# A nanobody against a thioesterase-like protein

The nanobody covers a surface of helices and strands, with both nonpolar and charged side chains, on a fluoroacetyl-CoA-specific thioesterase-like domain-containing protein from the Terrabacteria group. All structures and changes in binding described here are computed, not measured.

Target sequence: MALEPGLVGELEIIVSEKDTAAAIGEQFGLPAVLSTPQIVNLMETAAYTAMAPYLKEGQSSVGASINIKHLAATPIGMKVRFRAEVTAVEGRRLTFKVEAWDEVEKVAEGEHGRFIIDIKRFNDNFQKKIKSA

Starting nanobody: EVQLVESGGGLVQPGGSLTLSCAASGFTFSDYSMAWYRQAPGKKRELVAGILDNDATLYMDSVKGRFTISRDNAKNSVYLQMNSLRAEDTAVYYCARDARNGLIPLYFDHWGQGTLVTVSS

Folding the sequences together gives this model.
């Protein structure tokens, strides 16, 4: 099996205090609901787990884009399922449709892009930037 | 010093079950994603299952529904429960630790010595 449209990554959490907007900004009175940054984190996690088994030795991927809407609030204690599906493969670029559903409704959706990288070459190129600073 | 020590391999009949264990030391275990890889004779090493530091799991297609990865942070251990074993599952199984690179997910920098699983009549 190869990297191709239709590959899916999924994961599920039960929302805990650390996952909430309140954990980010207690002093601002933010509600104890699943935060947008954590949704983004878990969508990206679903995406790279979908593609990981199909990468060659010495490869990984890096996130290149994320564009989502956070549609509904989810309280502590509720399950949330995250799903990332490959919708396009263009060389080393993968595009994912990403979604999240709690026990009641869709809570987020959007699109995520990742690039396949050669780990050694990526690190070498990154070191050039460090040295030019 | 980071150490990963696999155990639980052995000879088993087709359809049988085994539990592999990996004891970890030398680092804060709960902060790291862990994985099982395997290498059959004449084959490239391949990812079998992973368990992330947020407890999300992943599996290669051929083992989904048969294998379960889990971790016990109190015992600094990761496990692979292998059920309904097939001859094609014969391989040396390796425990691996994610490097926590921050830029490159699922980049493994430490490996155990491996434990042999043989599935045959």
């Amino acid at each position: 099996m190869a990297l191709e449209p239709g590959l899916v990554g999924e994961l599920e959490i039960i929302v805990s205090e650390k996952d909430t907007a309140a954990a980010i900004g207690e002093q601002f009175g933010l509600p104890a609901v699943l935060s947008t940054p954590q949704i983004v984190n878990l969508m990206e996690t679903a995406a790279y787990t979908a593609m990981a088994p199909y990468l060659k030795e010495g490869q990984s991927s890096v996130g290149a884009s994320i564009n989502i809407k956070h549609l509904a609030a989810t309280p502590i204690g509720m399950k949330v399922r995250f799903r990332a599906e490959v919708t396009a493969v263009e060389g080393r670029r993968l595009t994912f449709k990403v979604e999240a559903w709690d026990e009641v409704e869709k809570v987020a959706e959007g699109e995520h892009g990742r690039f396949i990288i050669d780990i050694k070459r990526f690190n070498d190129n990154f070191q050039k930037k460090i040295k030019s600073a | 010093e980071v150490q990963l020590v696999e155990s639980g391999g052995g000879l088993v009949q087709p359809g049988g079950s085994l539990t592999l264990s990996c004891a970890a030391s030398g680092f804060t275990f709960s902060d790291y994603s862990m994985a099982w890889y395997r290498q059959a004779p004449g084959k490239k090493r391949e990812l079998v299952a992973g368990i992330l530091d947020n407890d999300a799991t992943l599996y290669m297609d051929s083992v989904k529904g048969r294998f379960t990865i889990s971790r016990d942070n109190a015992k600094n251990s990761v496990y692979l429960q292998m059920n309904s074993l097939r001859a094609e599952d014969t391989a040396v199984y390796y425990c691996a630790r994610d490097a926590r690179n921050g830029l490159i997910p699922l980049y493994f920098d430490h490996w155990g010595q491996g434990t042999l699983v043989t599935v045959s009549s």

Numbering is sequential along each chain, and residues are the nanobody's unless assigned to the target. Each mutant is built on and compared with the template, the best design so far.

## N54V and L58Q

What happens when two CDR2 positions trade polarity?

Result: Predicted binding is weaker. In the template, N54 rests against target L42 and L58 against target T49. The mutant cannot be placed reliably, so its contacts are unknown.

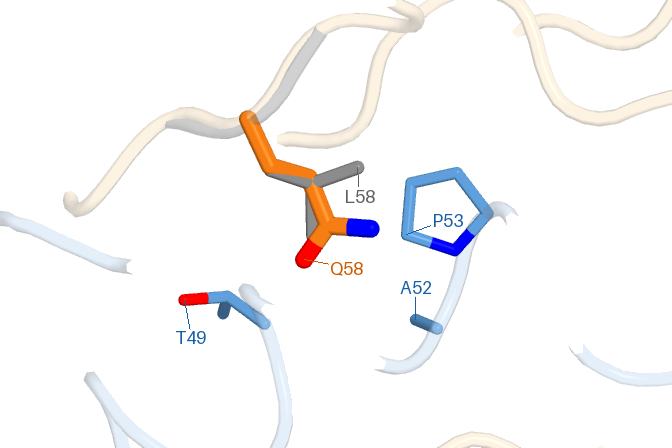
L58Q on the template's pose near target T49, A52 and P53, with the old side chain gray, the new orange and the target blue. The close-ups each come from a single predicted structure, whose polar contacts are dashed; the discussion ignores those that don't recur across predictions.

## A56G and L103V

How do smaller residues in CDR2 and CDR3 fare?

Result: The mutant outperforms the template in silico and replaces it. A56 packed against target L11, whereas G56 only grazes that strand. Position 103 keeps target F122 and exchanges target F126 for V62.

The pose shifts: hydrogen bonds to target Y54 and S60 disappear, while the D53 backbone bonds to target K18 and N54 to target D19. Removing a methyl group at 56 may let CDR2 settle differently, though neither substitution is tested alone.

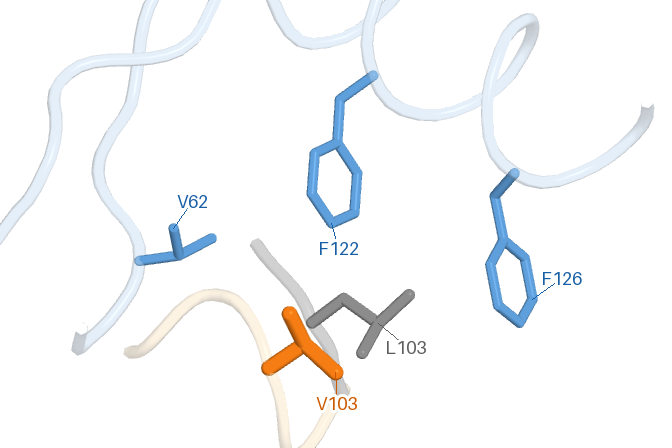
L103V with target V62, F122 and F126.

## G56R, T57R and L58H

What do two arginines and a histidine do in CDR2?

Result: The calculation strongly disfavors them and finds no dependable pose. Bulk here may disrupt the T57 backbone bond to target E12 and the packing of L58 against target L11.

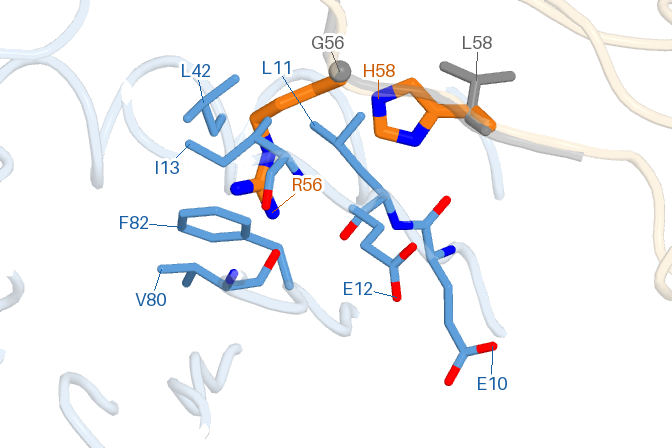
G56R and L58H on the template's pose near target L11, E12 and I13.

## L58F, Y59L and Y107F

Does redistributing aromatic side chains matter?

Result: Predicted binding is stronger, and this becomes the template. F58 keeps leucine's contact with target L11 and adds target T49, suggesting that the ring bridges strand and helix. Position 59 still has no stable contact, and 107 stays against target I119 without its hydroxyl. The three contributions cannot be separated.

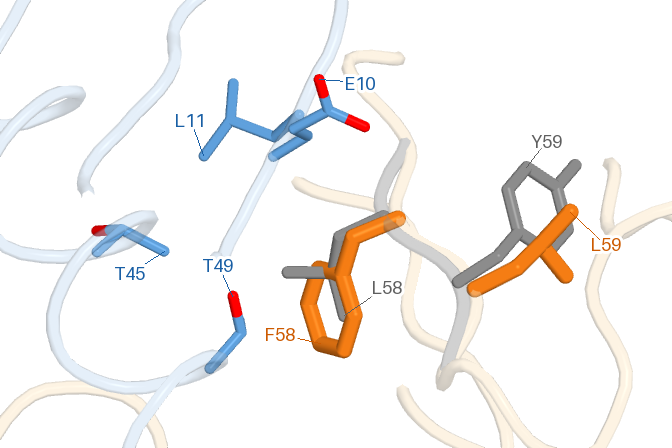
L58F and Y59L with target L11, T45 and T49.

## D53N and L106Y

What follows from removing a charge and adding a phenol?

Result: By the model, this mutant is much less likely to bind. Position 53 keeps its backbone bond, and Y106 retains packing on target T45 and Y48 while adding a hydrogen bond to the former. Losses elsewhere may outweigh this, including the S30 backbone bond to target K18 and the P105 contact with target Y48.

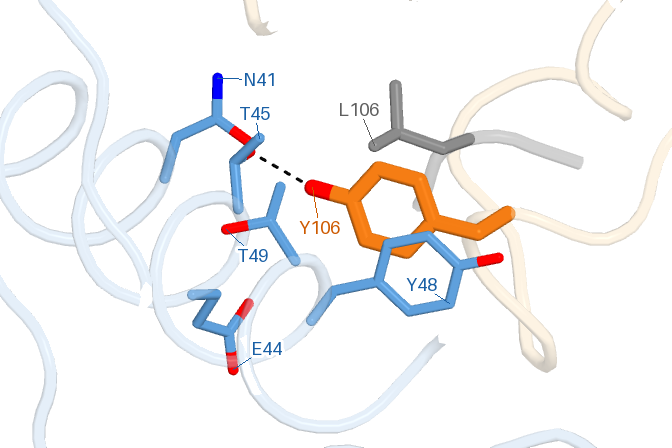
L106Y with target T45 and Y48.

## T57Y and F58K

How do tyrosine and lysine suit the target's strand?

Result: Predicted binding is far weaker, with no trustworthy pose. Lysine puts a charge where F58 lay against target L11 and T49, plausibly a poor exchange. Whether Y57 keeps the backbone bond to target E12 is unknown.

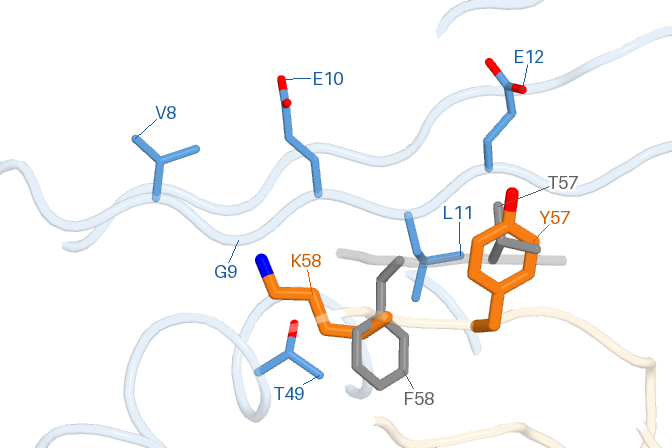
F58K and T57Y on the template's pose near target L11, E12 and T49.

## D31T, D53W and L106F

What comes of fewer acids and more rings?

Result: The mutant underperforms badly in silico. Position 31 remains without a steady partner, W53 adds packing on target K18 and Q38, and F106 keeps target T45 and Y48. However, S30 loses target K18 and I104 loses target S60, perhaps because the rings displace neighboring loops.

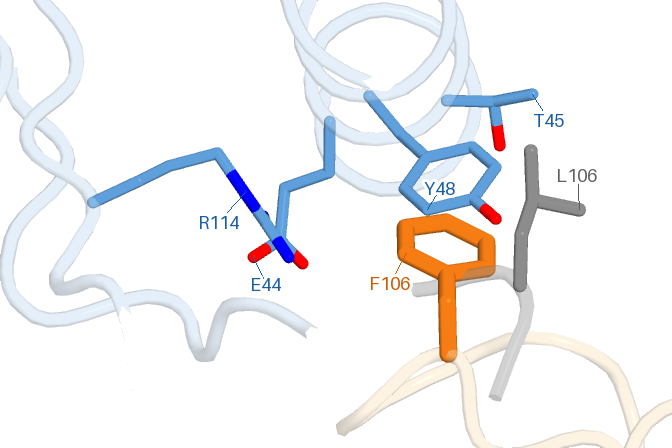
L106F in the mutant's pose with target T45, Y48 and R114.

## V103L and P105V

What if CDR3 regains a leucine and swaps proline for valine?

Result: The calculation favors the pair, which is carried forward. L103 keeps target V62 and also reaches target F122. P105 touched target Y48 and R114, whereas V105 lies against target E44, T45 and Y48. Either substitution could improve the nonpolar fit.

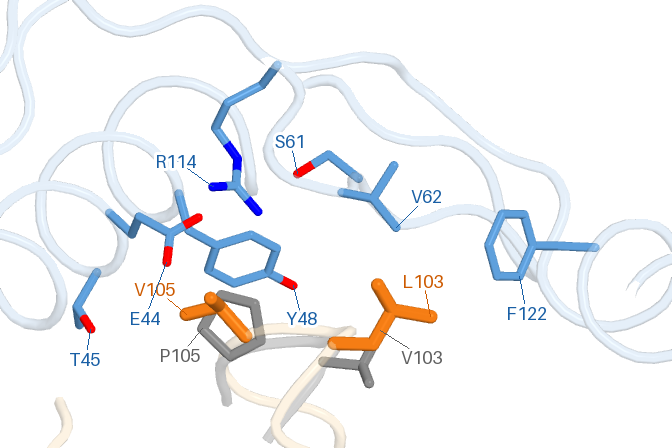
P105V and V103L with target T45, Y48, V62 and F122.

## D31R and I104W

How do a charge reversal and a larger hydrophobe compare with the template?

Result: Modelled binding is much weaker. R31 gives up aspartate's faint contact with target K18, and S30 loses its bond there. W104 keeps target I117 but trades target I119 for V62 and F122, possibly fitting less well than isoleucine.

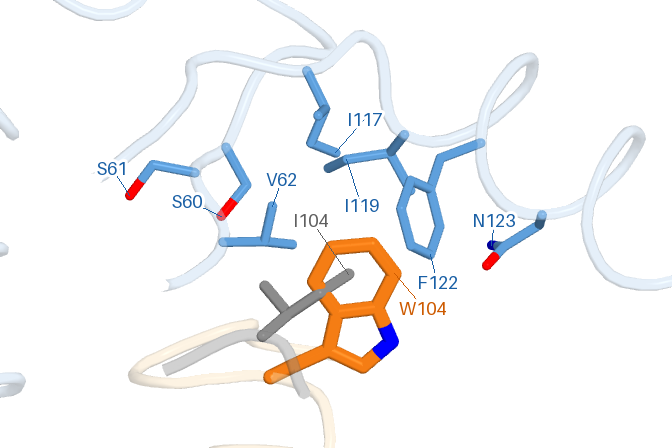
I104W with target V62, I117, I119 and F122.

## S30M, G56L and I104P

What happens with a substitution in each CDR?

Result: The mutant is heavily disfavored by the calculation, and its placement is uncertain. Leucine may crowd target E12 and I13, which G56 skims, and proline may bend CDR3 away from target I117 and I119. The fate of the S30 bond is unknown.

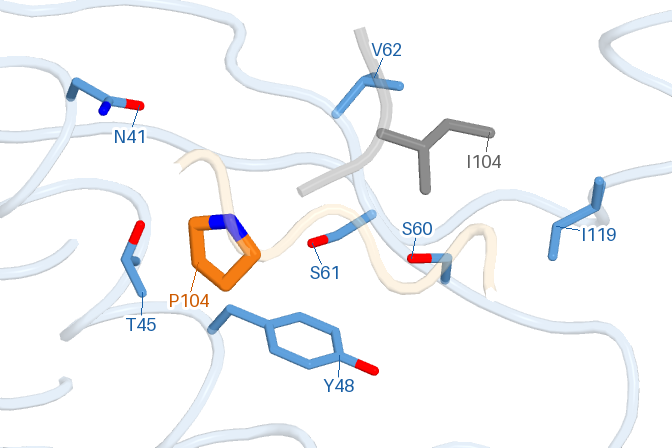
I104P on the template's pose near target S60, V62 and I119.

## N54R and L106M

Do long, flexible side chains suit these positions?

Result: In silico, the mutant falls far below the template. R54 trades the hydrogen bond with target D19 for bonds to target Q38 and the target K18 backbone. M106 keeps target Y48, but both it and V105 lose target T45, and S30 loses its bond. The new contacts apparently do not compensate.

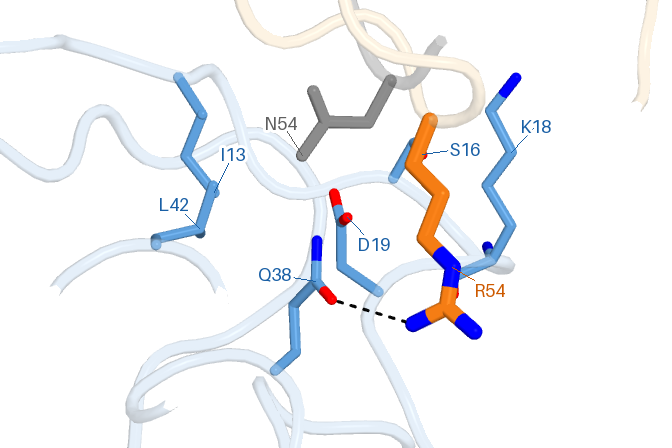
N54R with target K18, D19 and Q38.

## F58V and A99P

What do a smaller residue in CDR2 and a proline in CDR3 do?

Result: Binding becomes much less likely by the model, and no clear pose emerges. Valine may be too short to span target L11 and T49. A99 had no steady contact, but proline could reshape its loop.

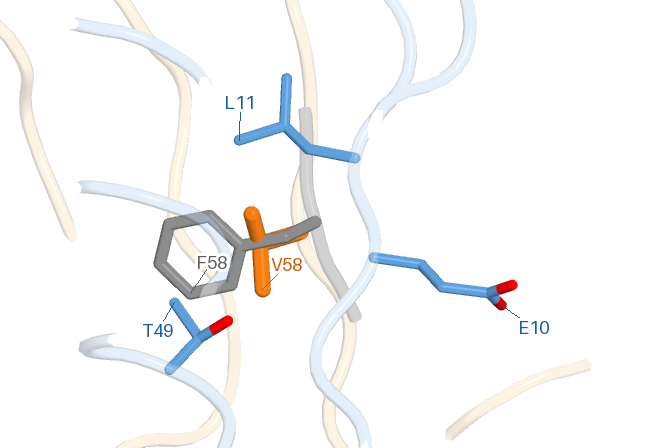
F58V with target E10, L11 and T49.

## D53N and L106F

How do these two substitutions behave together?

Result: Predicted binding drops sharply, and the pose shifts. N53 keeps the backbone bond to target K18, but F106 only brushes target Y48 and S60, where leucine packed on target T45 and Y48. The S30 bond and the K64 salt bridge to target E10 also disappear.

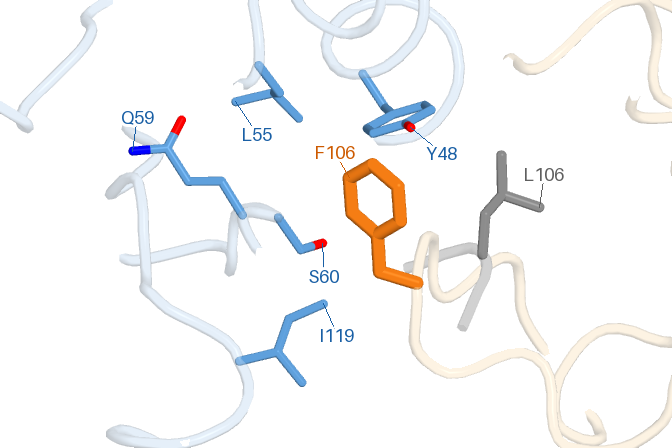
L106F in the mutant's pose with target Y48 and S60.

## G56Y and L106M

What does tyrosine at 56 do alongside methionine at 106?

Result: The mutant greatly underperforms in silico and has no reliable pose. A ring may not fit where glycine skims target E12 and I13, and methionine may loosen packing on target T45.

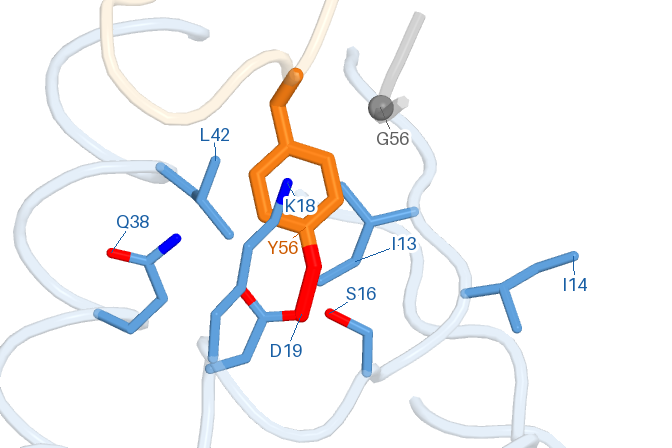
G56Y with target I13, I14 and D19.

## L52I, G56T and I104L

How do two isomer swaps and a threonine fare?

Result: The calculation disfavors them by a wide margin, leaving the pose unresolved. Threonine adds bulk at 56, while altered branching could disturb L52 on target L11 and T45, or I104 on target I117 and I119.

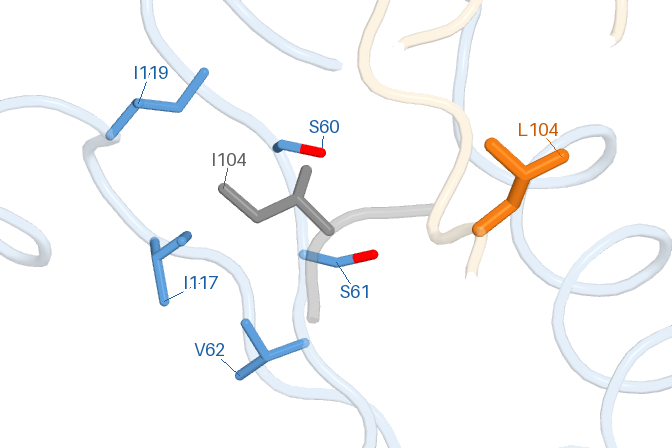
I104L on the template's pose near target I117 and I119.

## F58L and L106D

What if 58 returns to leucine while 106 becomes acidic?

Result: Expected binding is far weaker, with no credible pose. Earlier templates accommodated L58, so suspicion falls more on aspartate, whose charge would be costly to bury against target T45 and Y48.

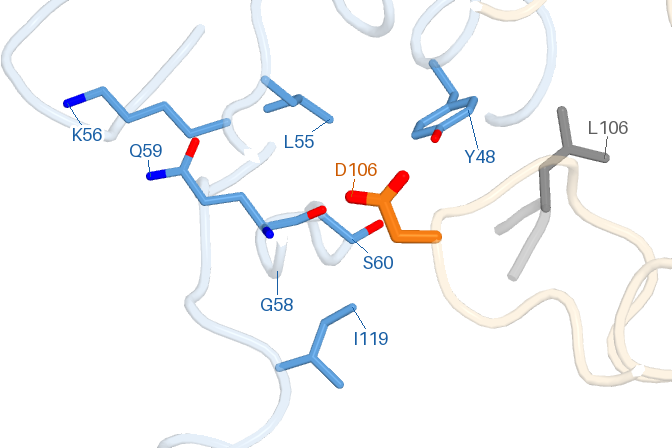
L106D on the template's pose near target Y48 and S60.

## F58E and L103I

How does glutamate in CDR2 combine with isoleucine in CDR3?

Result: The model rates this mutant far less likely to bind and cannot place it confidently. Glutamate probably suits target L11 poorly, and isoleucine may alter the packing that L103 makes on target V62 and F122.

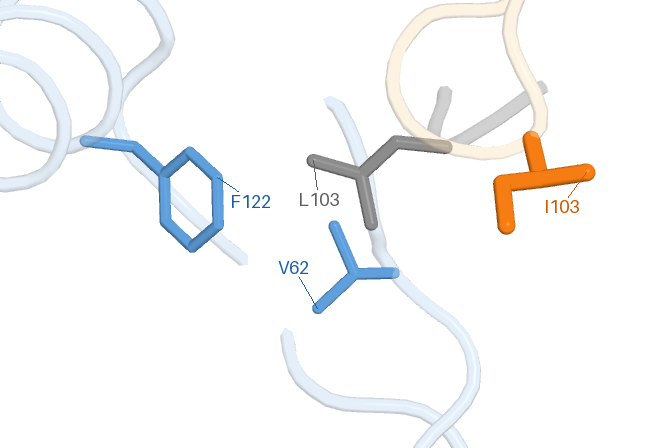
L103I on the template's pose near target V62 and F122.

## What this target wants

The best design is the template formed by V103L and P105V, with far stronger predicted binding than the start. Its net substitutions are A56G, L58F, Y59L, P105V and Y107F.

Final nanobody: EVQLVESGGGLVQPGGSLTLSCAASGFTFSDYSMAWYRQAPGKKRELVAGILDNDGTFLMDSVKGRFTISRDNAKNSVYLQMNSLRAEDTAVYYCARDARNGLIVLFFDHWGQGTLVTVSS

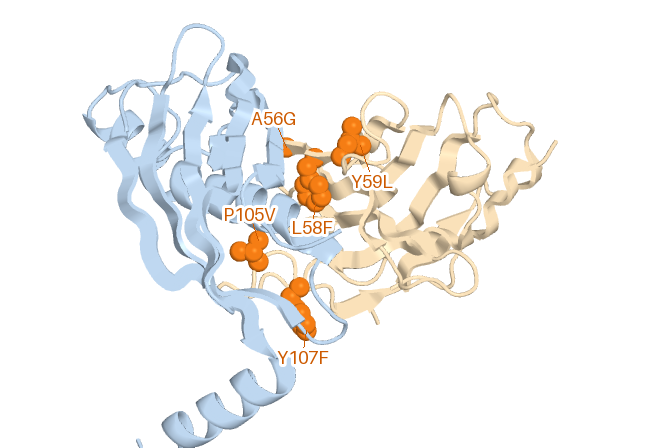
The final complex, with the target pale blue, the nanobody pale orange and side chains that differ from the start as orange spheres.

Every mutant combines substitutions, so preferences at single positions are inferences. In CDR2, the predictions favor glycine at 56, phenylalanine at 58 across target L11 and T49, and leucine at 52. Hydrogen bonds surround this packing: N54 to target D19, the T57 backbone to target E12, and the S30 and D53 backbones to target K18.

In CDR3, they favor a nonpolar run: L103 on target V62 and F122, I104 on target I117 and I119, V105 and L106 on target T45 and Y48, and F107 on target I119. They disfavor mutants with bulk at 56, small or polar residues at 58, or any tested replacement of I104 or L106, even when new contacts form.